The target is a DUF4351 domain-containing protein from Halanaerobium saccharolyticum, possibly just one domain of it. Its binding site is a helical surface where leucines lie among many lysines and arginines and a few acidic residues.

Target sequence: MREEGKLAGKKEGIREGFLDGRKEGKKEELIETIVRLTTKKLEINSLSPKLEEKLDNTELRTLKIIRDNLLTIESLEDLEEYLN

The starting design is a 75-residue minibinder: MSEEEFERALAELIRKYPDDLEKFEEALEVFLRVLEEQISFKKRDFLREFIESLIRDVRWEMELEELEEEEEEEQ

Computed backbone of the complex, before any changes:
């Protein structure tokens, strides 16, 4: 009982770490995609460091929402409305 | 079709996409194939990368669901 509970807890901890890593990797991929597509669409070389910092602090769920709405984003102000 | 009509149809797909990830991926792949025939679109490269990002996201979600199902079966 205790040995099985201890092993199950360790396995759950390893699984949670793996899933967290995949989500963090997806977040980094989405940020890179948002930056690349926004700069391409707006015909600018880069986003400001402050704006990239806001993206870095944005949750995965919100990053997906921003990416899904890139068709309607026509200015940096439009992008910033999704960010806090 | 016009670039604007293509964009509106794509936005509608994204807005209406609900629960069937395989069907969503298939629809996005159709959009990508249609886009490749639209050599006159000014935003063709942007739209291609955008659709490809959506497809990668859907595949990532399906893979995550498979991992969660495998863990449940093992438990």
């Amino acid at each position: 009982m205790r040995e099985e509970g201890k092993l199950a807890g360790k396995k759950e901890g390893i699984r949670e770490g793996f899933l967290d890593g995949r989500k963090e990797g997806k977040k980094e991929e989405l940020i890179e995609t948002i930056v690349r597509l926004t700069t391409k669409k707006l015909e600018i070389n880069s986003l400001s460091p402050k704006l990239e910092e806001k993206l870095d602090n944005t949750e995965l769920r919100t990053l997906k929402i921003i990416r899904d709405n890139l068709l309607t984003i026509e200015s940096l102000e439009d992008l910033e409305e999704y960010l806090n | 079709m016009s670039e604007e009509e293509f964009e509106r149809a794509l936005a509608e797909l994204i807005r209406k996409y609900p629960d069937d990830l395989e069907k969503f991926e298939e629809a996005l792949e159709v959009f990508l194939r249609v886009l490749e025939e639209q050599i006159s679109f000014k935003k063709r490269d942007f739209l291609r990368e955008f659709i490809e990002s959506l497809i990668r996201d859907v595949r990532w979600e399906m893979e995550l669901e498979e991992l969660e199902e495998e863990e449940e079966e093992e438990q």

All structures and binding effects here are computed, not measured. Each trial makes its substitutions together in the current lead, initially the starting design, and is compared with it.

Q: What follows from Arg56Lys, Glu61Asp and Glu74Lys, at binder residues that form salt bridges with target Glu29, Lys64 and Lys11, respectively?

A: The variant ranks far worse and cannot be placed reliably on the target. Shortening one acid and reversing another's charge may weaken attraction to this basic surface.

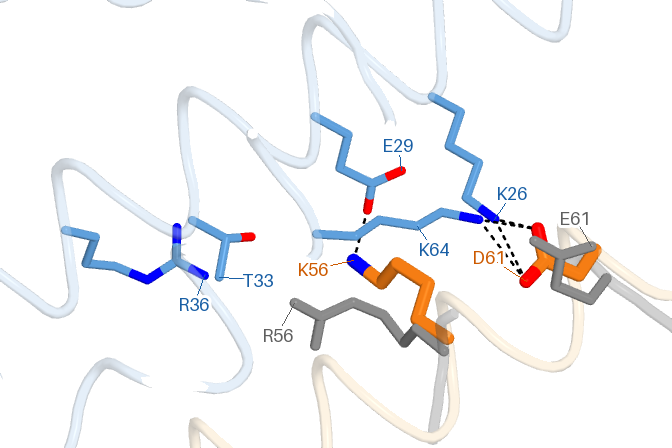
Arg56Lys and Glu61Asp near target Glu29, Arg36 and Lys64, with old side chains gray, new ones orange and target residues blue. These views use one predicted model apiece and draw its polar contacts as dashes; the text follows the consensus of the predictions, so the two can differ.

Q: Binder Asp57 pairs with target Lys26, Lys64 and Arg67, Glu63 with target Arg22, and Glu71 with target Arg15. How do Asp57Val, Glu63Ala and Glu71Gln fare?

A: Binding is predicted to be much weaker. Val57 only rests against target Arg67, and the other new residues make no lasting contact. The lost salt bridges are the likely cost.

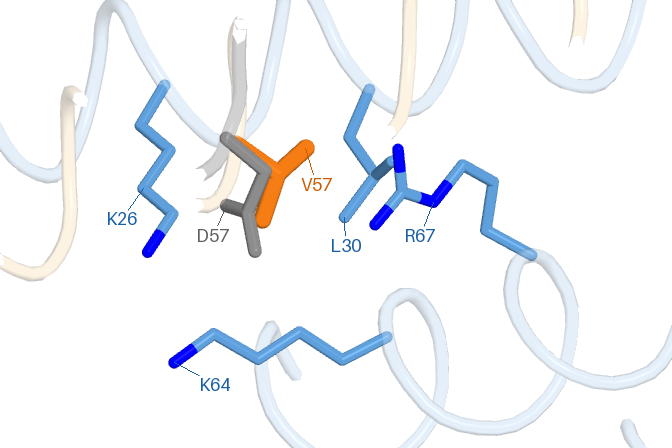
Asp57Val beside target Lys26, Lys64 and Arg67.

Q: What about Glu7Val and Ala11Val, where the binder grazes target Leu71, with Asp57Glu amid the target's basic cluster?

A: The ranking is essentially unchanged, so the lead stays. Val7 packs against target Leu71, while binder Leu10 loses that contact. Glu57 still pairs with target Arg67, suggesting that either acid can serve here.

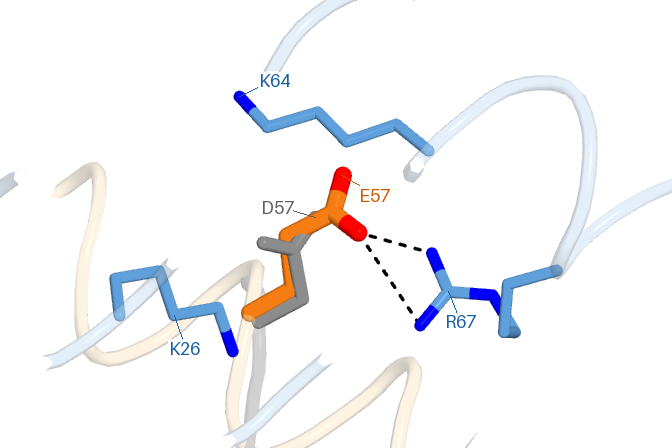
Asp57Glu with target Lys26, Lys64 and Arg67.

Q: Binder Phe46 and Phe50 share target Leu37 and Leu70, and binder Leu54 lies against target Arg67. What do Phe46Met, Phe50Leu and Leu54Gln do?

A: The predicted effect is strongly negative, and no dependable complex emerges. Without the aromatic rings, the binder probably covers the target's leucines less well.

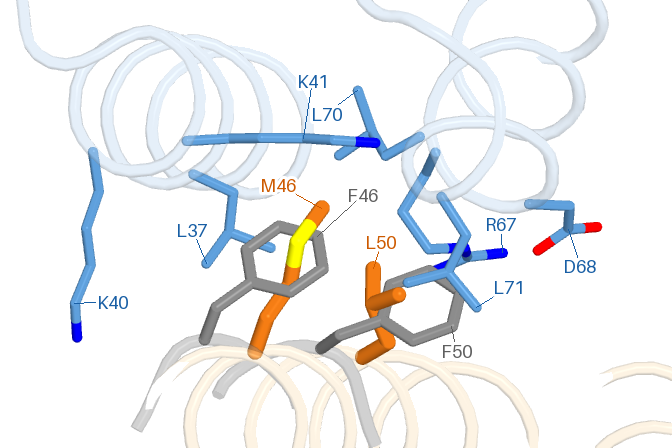
Phe50Leu and Phe46Met near target Leu37, Leu70 and Leu71.

Q: Binder Phe46 touches target Leu37, Lys41 and Leu70, Leu67 touches target Arg22, and Glu74 pairs with target Lys11. What comes of Phe46Trp, Leu67Ile and Glu74Asn?

A: This design ranks better and becomes the current lead, carrying all three forward. Trp46 keeps the old contacts, reaches target Leu71 and hydrogen-bonds to the backbone of target Leu37. Ile67 and Asn74 touch little, so the larger ring with its NH donor is the likeliest contributor, though it is not tested alone.

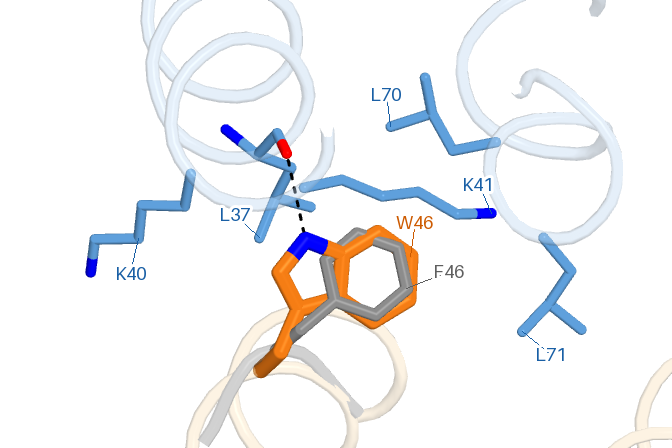
Phe46Trp among target Leu37, Lys41, Leu70 and Leu71.

Q: Binder Trp46 covers the target's leucine patch, Ser53 hydrogen-bonds to target Arg67, and Trp60 lies on target Lys23, Lys26 and Leu60. How do Trp46Val, Ser53Leu and Trp60Ala compare?

A: They rank far worse. Val46 reaches only target Lys40, and Ala60 just brushes target Arg22. Leu53 gains packing around target Leu30 and Leu37, apparently too little to replace the rings and hydrogen bonds.

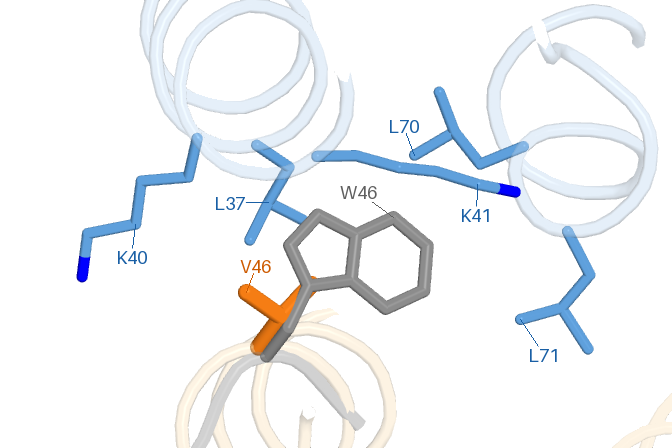
Trp46Val near target Leu37, Lys40 and Leu70.

Q: What happens with Leu10Pro, Glu61Trp and Glu63Ser, where the binder packs against target Leu71 and pairs with target Lys64 and Arg22?

A: The variant is predicted to bind much more weakly. Pro10 keeps its contact, Trp61 skims target Lys64, and Ser63 hydrogen-bonds to target Arg22. Lost charge pairing and a proline in the first helix could both contribute.

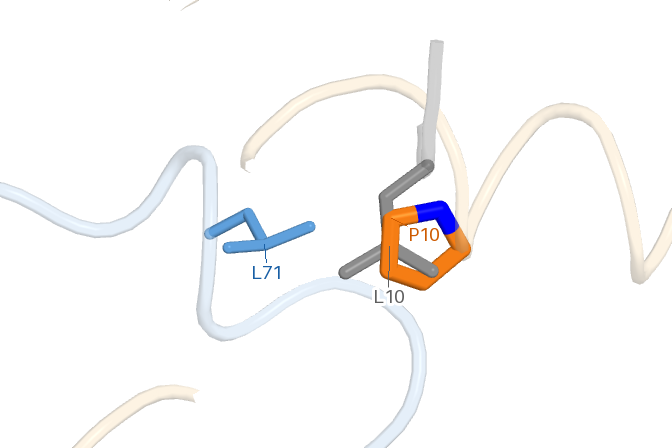
Leu10Pro beside target Leu71.

Q: Binder Ile14 touches target Asp68, while Arg56 and Glu71 pair with target Glu29 and Arg15. What is the effect of Ile14Asn, Arg56Lys and Glu71Tyr?

A: Predicted binding is about the same, and the lead is kept. Asn14 hydrogen-bonds to target Asp68, Tyr71 packs against target Arg15, and Lys56 makes only glancing contact. The old salt bridges seem dispensable, or are offset by the new contacts.

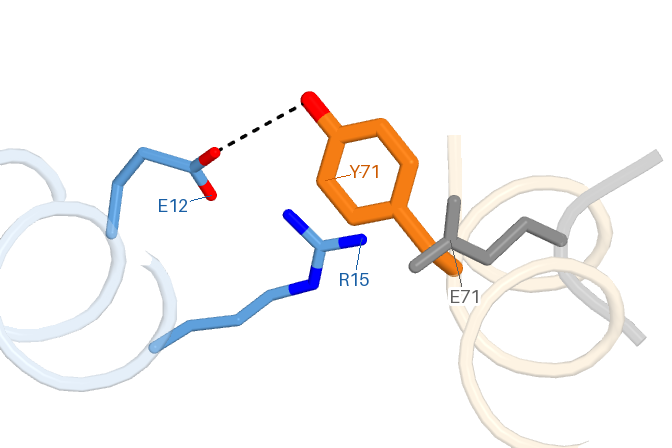
Glu71Tyr near target Glu12 and Arg15.

Q: Binder Glu49 bridges target Arg36 and Lys40, Glu61 pairs with target Lys64, and Leu64 grazes target Arg22. Where do Glu49Pro, Glu61Lys and Leu64Gly leave the design?

A: It ranks far worse. Pro49 retains only packing against target Leu37, and Lys61 puts a positive charge beside target Lys64. Proline and glycine may also destabilize the long binding helix.

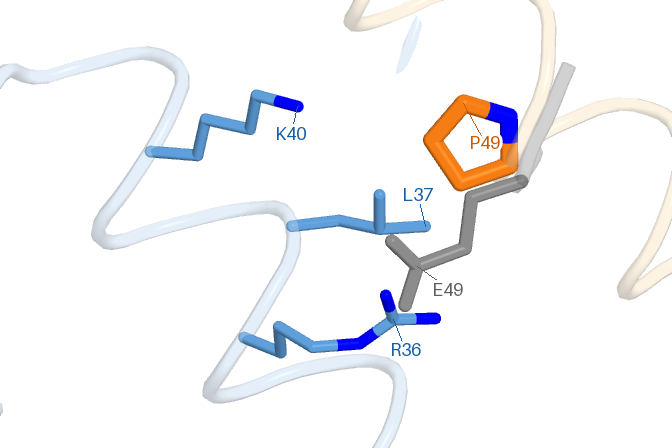
Glu49Pro with target Arg36, Leu37 and Lys40.

Q: How about Asp57Pro, Glu61Lys and Glu63Asp, at binder acids that together engage target Arg22, Lys26, Lys64 and Arg67?

A: A large drop in binding is predicted. Pro57 scarcely meets target Arg67, and the other two lose steady contact. Even Asp63, still acidic, forms no salt bridge, perhaps because it is too short or the helix shifts.

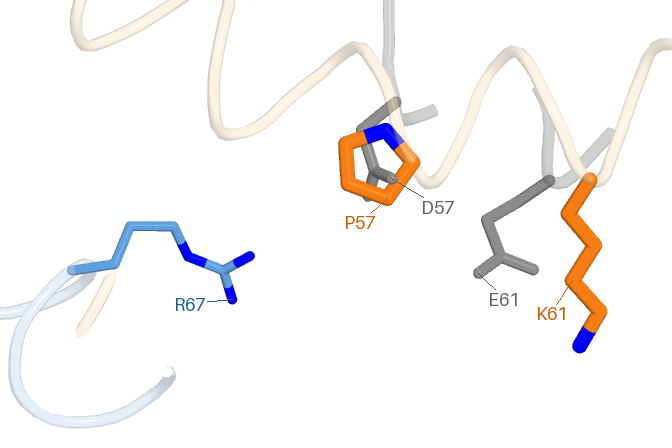
Asp57Pro and Glu61Lys near target Arg67, with the old binder laid onto the new pose.

Q: Binder Lys43 sits near target Lys41, Glu49 pairs with target Arg36 and Lys40, and Phe50 covers the leucine patch. What do Lys43Ile, Glu49Tyr and Phe50Ile bring?

A: The predicted effect is sharply negative, with no trustworthy binding arrangement. Any relief of repulsion at binder position 43 is presumably outweighed by losing the neighboring acid and ring.

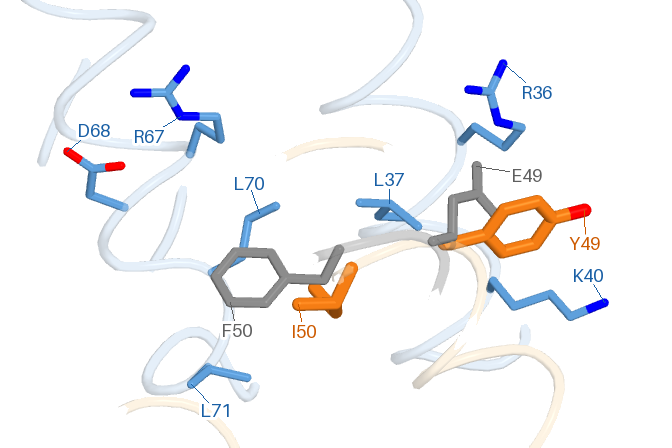
Glu49Tyr and Phe50Ile near target Arg36, Leu37, Lys40 and Leu70.

Q: What results from Leu10Lys, Leu54Ile and Glu71Leu, where the binder contacts target Leu71, Arg67 and Arg15, respectively?

A: The design ranks much worse. Ile54 keeps its contact and binder Leu71 packs against target Arg15 and Leu19, but Lys10 leaves target Leu71. Since that contact has been lost harmlessly before, the contacts give no clear explanation; a charge at position 10 might disturb the binder's own packing.

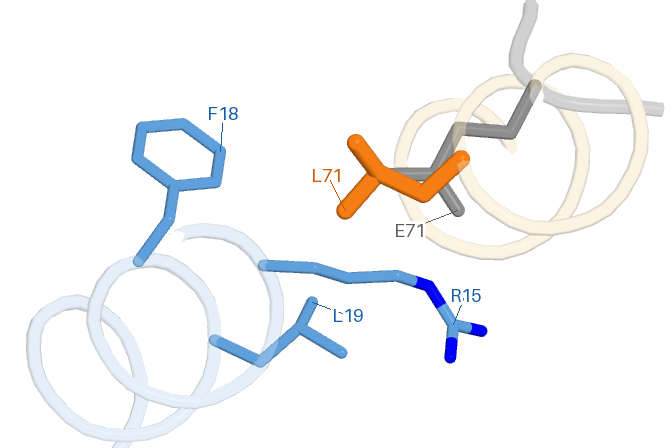
Glu71Leu near target Arg15, Phe18 and Leu19, with the old binder laid onto the new pose.

Q: Binder Glu49 and Glu63 pair with basic target residues, and Trp60 rests on target Lys23 and Lys26. How do Glu49Leu, Trp60Glu and Glu63Pro perform?

A: Much weaker binding is expected. Leu49 merely packs against target Lys40, Pro63 loses contact, and Glu60 lands near target Glu29. Adding an acid probably backfires where the target has its own.

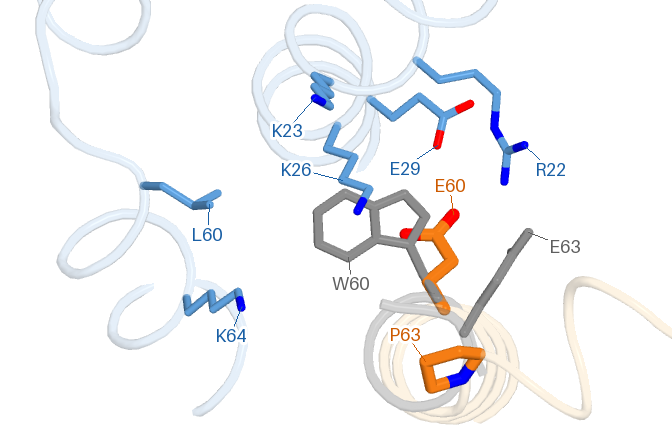
Trp60Glu and Glu63Pro near target Arg22, Lys26 and Glu29.

Q: And Trp46Gln, Phe50Asp and Glu63Tyr, which replace the binder's rings on the leucine patch and its partner for target Arg22?

A: They rank far worse, leaving the binder's position uncertain. Polar side chains, especially a charged aspartate, are likely costly to bury against leucines.

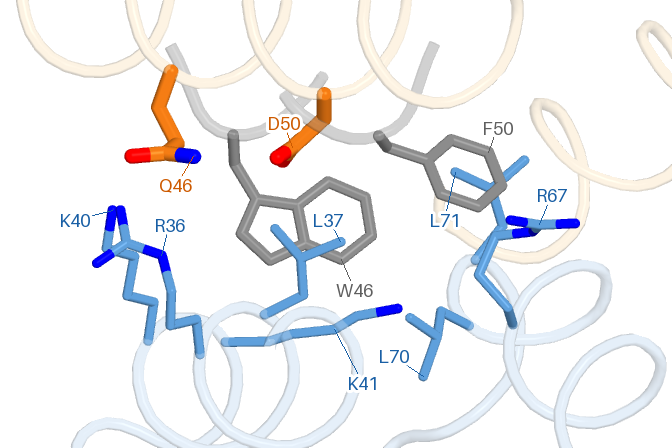
Phe50Asp and Trp46Gln near target Leu37, Leu70 and Leu71, with the variant laid onto the earlier design's pose.

Q: Binder Glu22 has no regular target partner, Leu54 lies against target Arg67, and Leu64 grazes target Arg22. What follows from Glu22Arg, Leu54Tyr and Leu64Met?

A: The variant is predicted to bind more tightly, and all three pass into the new lead. Tyr54 packs against and hydrogen-bonds to target Arg67 and Asp68, while binder Ser53 loses its bonds to that arginine. Met64 stretches across target Leu19, Arg22 and Lys23, and binder Arg22 stays uninvolved. Tyrosine's hydroxyl and methionine's reach could both help.

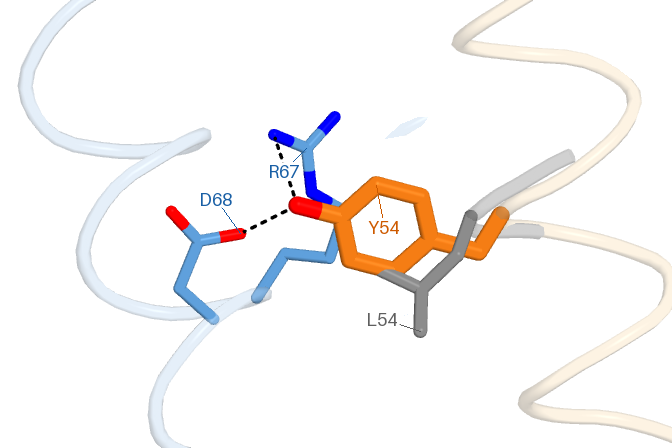
Leu54Tyr with target Arg67 and Asp68.

Q: What do Asp19Gly, Phe50Leu and Glu65Arg do, given that only binder Phe50 steadily touches the target, at Leu37, Arg67, Leu70 and Leu71?

A: They rank far worse. Leu50 keeps the same partners, though binder Tyr54 loses its hydrogen bond to target Arg67. The contacts explain little; looser packing and a less negative binder may matter.

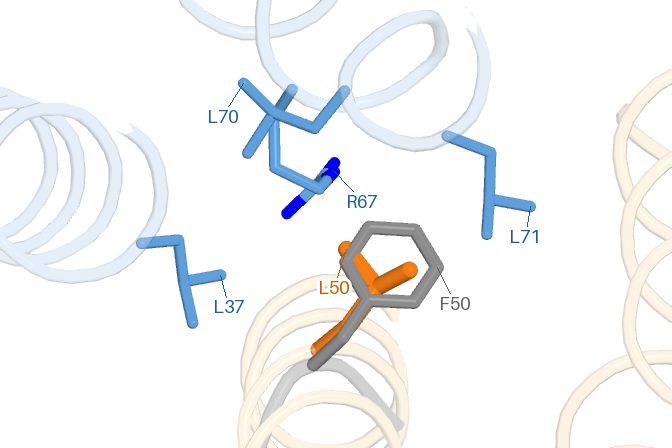
Phe50Leu among target Leu37, Arg67, Leu70 and Leu71.

Q: Binder Ala11 brushes target Leu71, while Phe41 and Glu73 have no stable target contact. How do Ala11Arg, Phe41Pro and Glu73Pro fare?

A: The predicted effect is heavily negative. Arg11 packs against target Leu71, but binder Tyr54 again loses its bond to target Arg67. The prolines, which make no steady contact, may distort the binder.

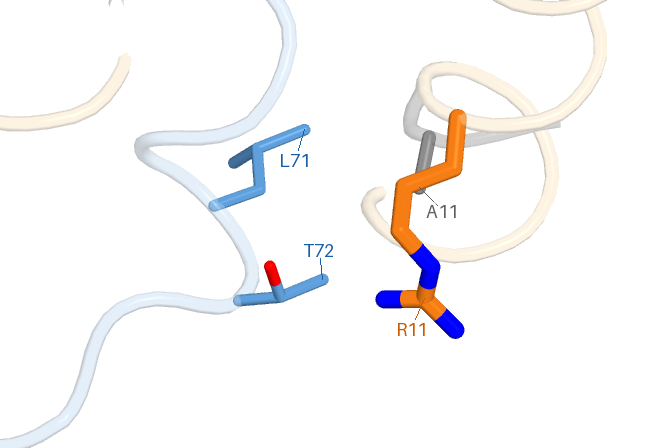
Ala11Arg near target Leu71 and Thr72.

Q: What about Pro18Lys and Phe41Pro, at binder loop residues without steady target partners, combined with Phe50Leu on the leucine patch?

A: This design ranks worse. Lys18 pairs with target Asp68, but Leu50 misses target Leu70, and binder Tyr54 loses some contacts. The new salt bridge may partly cushion the loss, since other variants with Phe50Leu fall further.

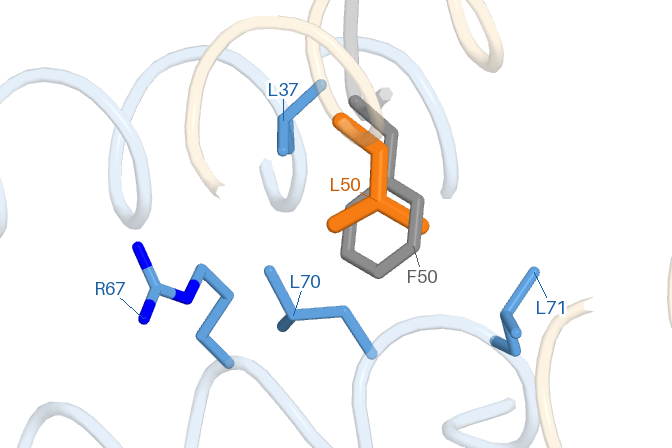
Phe50Leu near target Leu37, Arg67, Leu70 and Leu71.

Q: Binder Leu10 touches target Leu71, Glu49 pairs with target Arg36 and Lys40, and Glu61 with target Lys64. What comes of Leu10Glu, Glu49Lys and Glu61Asp?

A: Predicted binding is far worse, and the modelled complex is unreliable. Lys49 would face positive charges and Glu10 a hydrophobic neighbor, both plausible penalties.

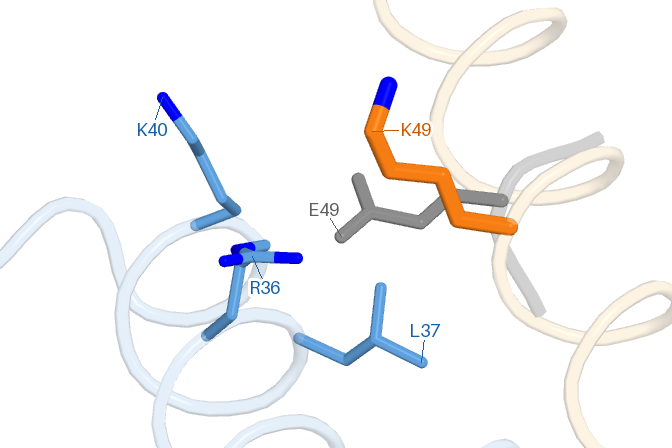
Glu49Lys near target Arg36, Leu37 and Lys40.

The best design overall carries Glu22Arg, Phe46Trp, Leu54Tyr, Leu64Met, Leu67Ile and Glu74Asn. It ranks better than the start, and its interface is predicted with confidence.

Its sequence is: MSEEEFERALAELIRKYPDDLRKFEEALEVFLRVLEEQISFKKRDWLREFIESYIRDVRWEMEMEEIEEEEEENQ

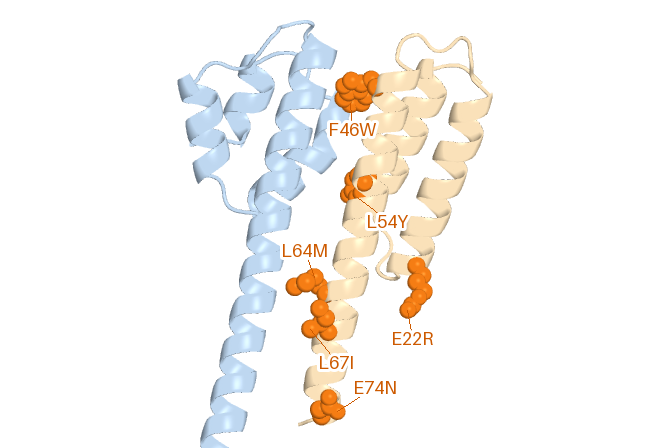
The whole final complex, with the target pale blue, the binder pale orange and side chains that differ from the start as orange spheres.

The predictions favor a long helix with aromatic side chains on the target's leucines and acids facing its basic residues, although grouped substitutions leave each position's share uncertain. Binder Trp46 and Phe50 cover target Leu37, Leu70 and Leu71. Binder Tyr54 adds packing and hydrogen bonds at target Arg67 and Asp68, while Trp60 and Met64 lie along the hydrocarbon stems of the target's lysines and arginines.

The favored binder acids are Glu49 for target Arg36 and Lys40, Asp or Glu at 57 for target Arg67, Glu61 for target Lys64, and Glu63 for target Arg22. Binder positions 14, 56, 71 and 74 appear more forgiving. The predictions argue against giving up the rings at 46, 50 or 60, removing or reversing those key negative charges, placing a charge at position 10, and putting proline into the helices.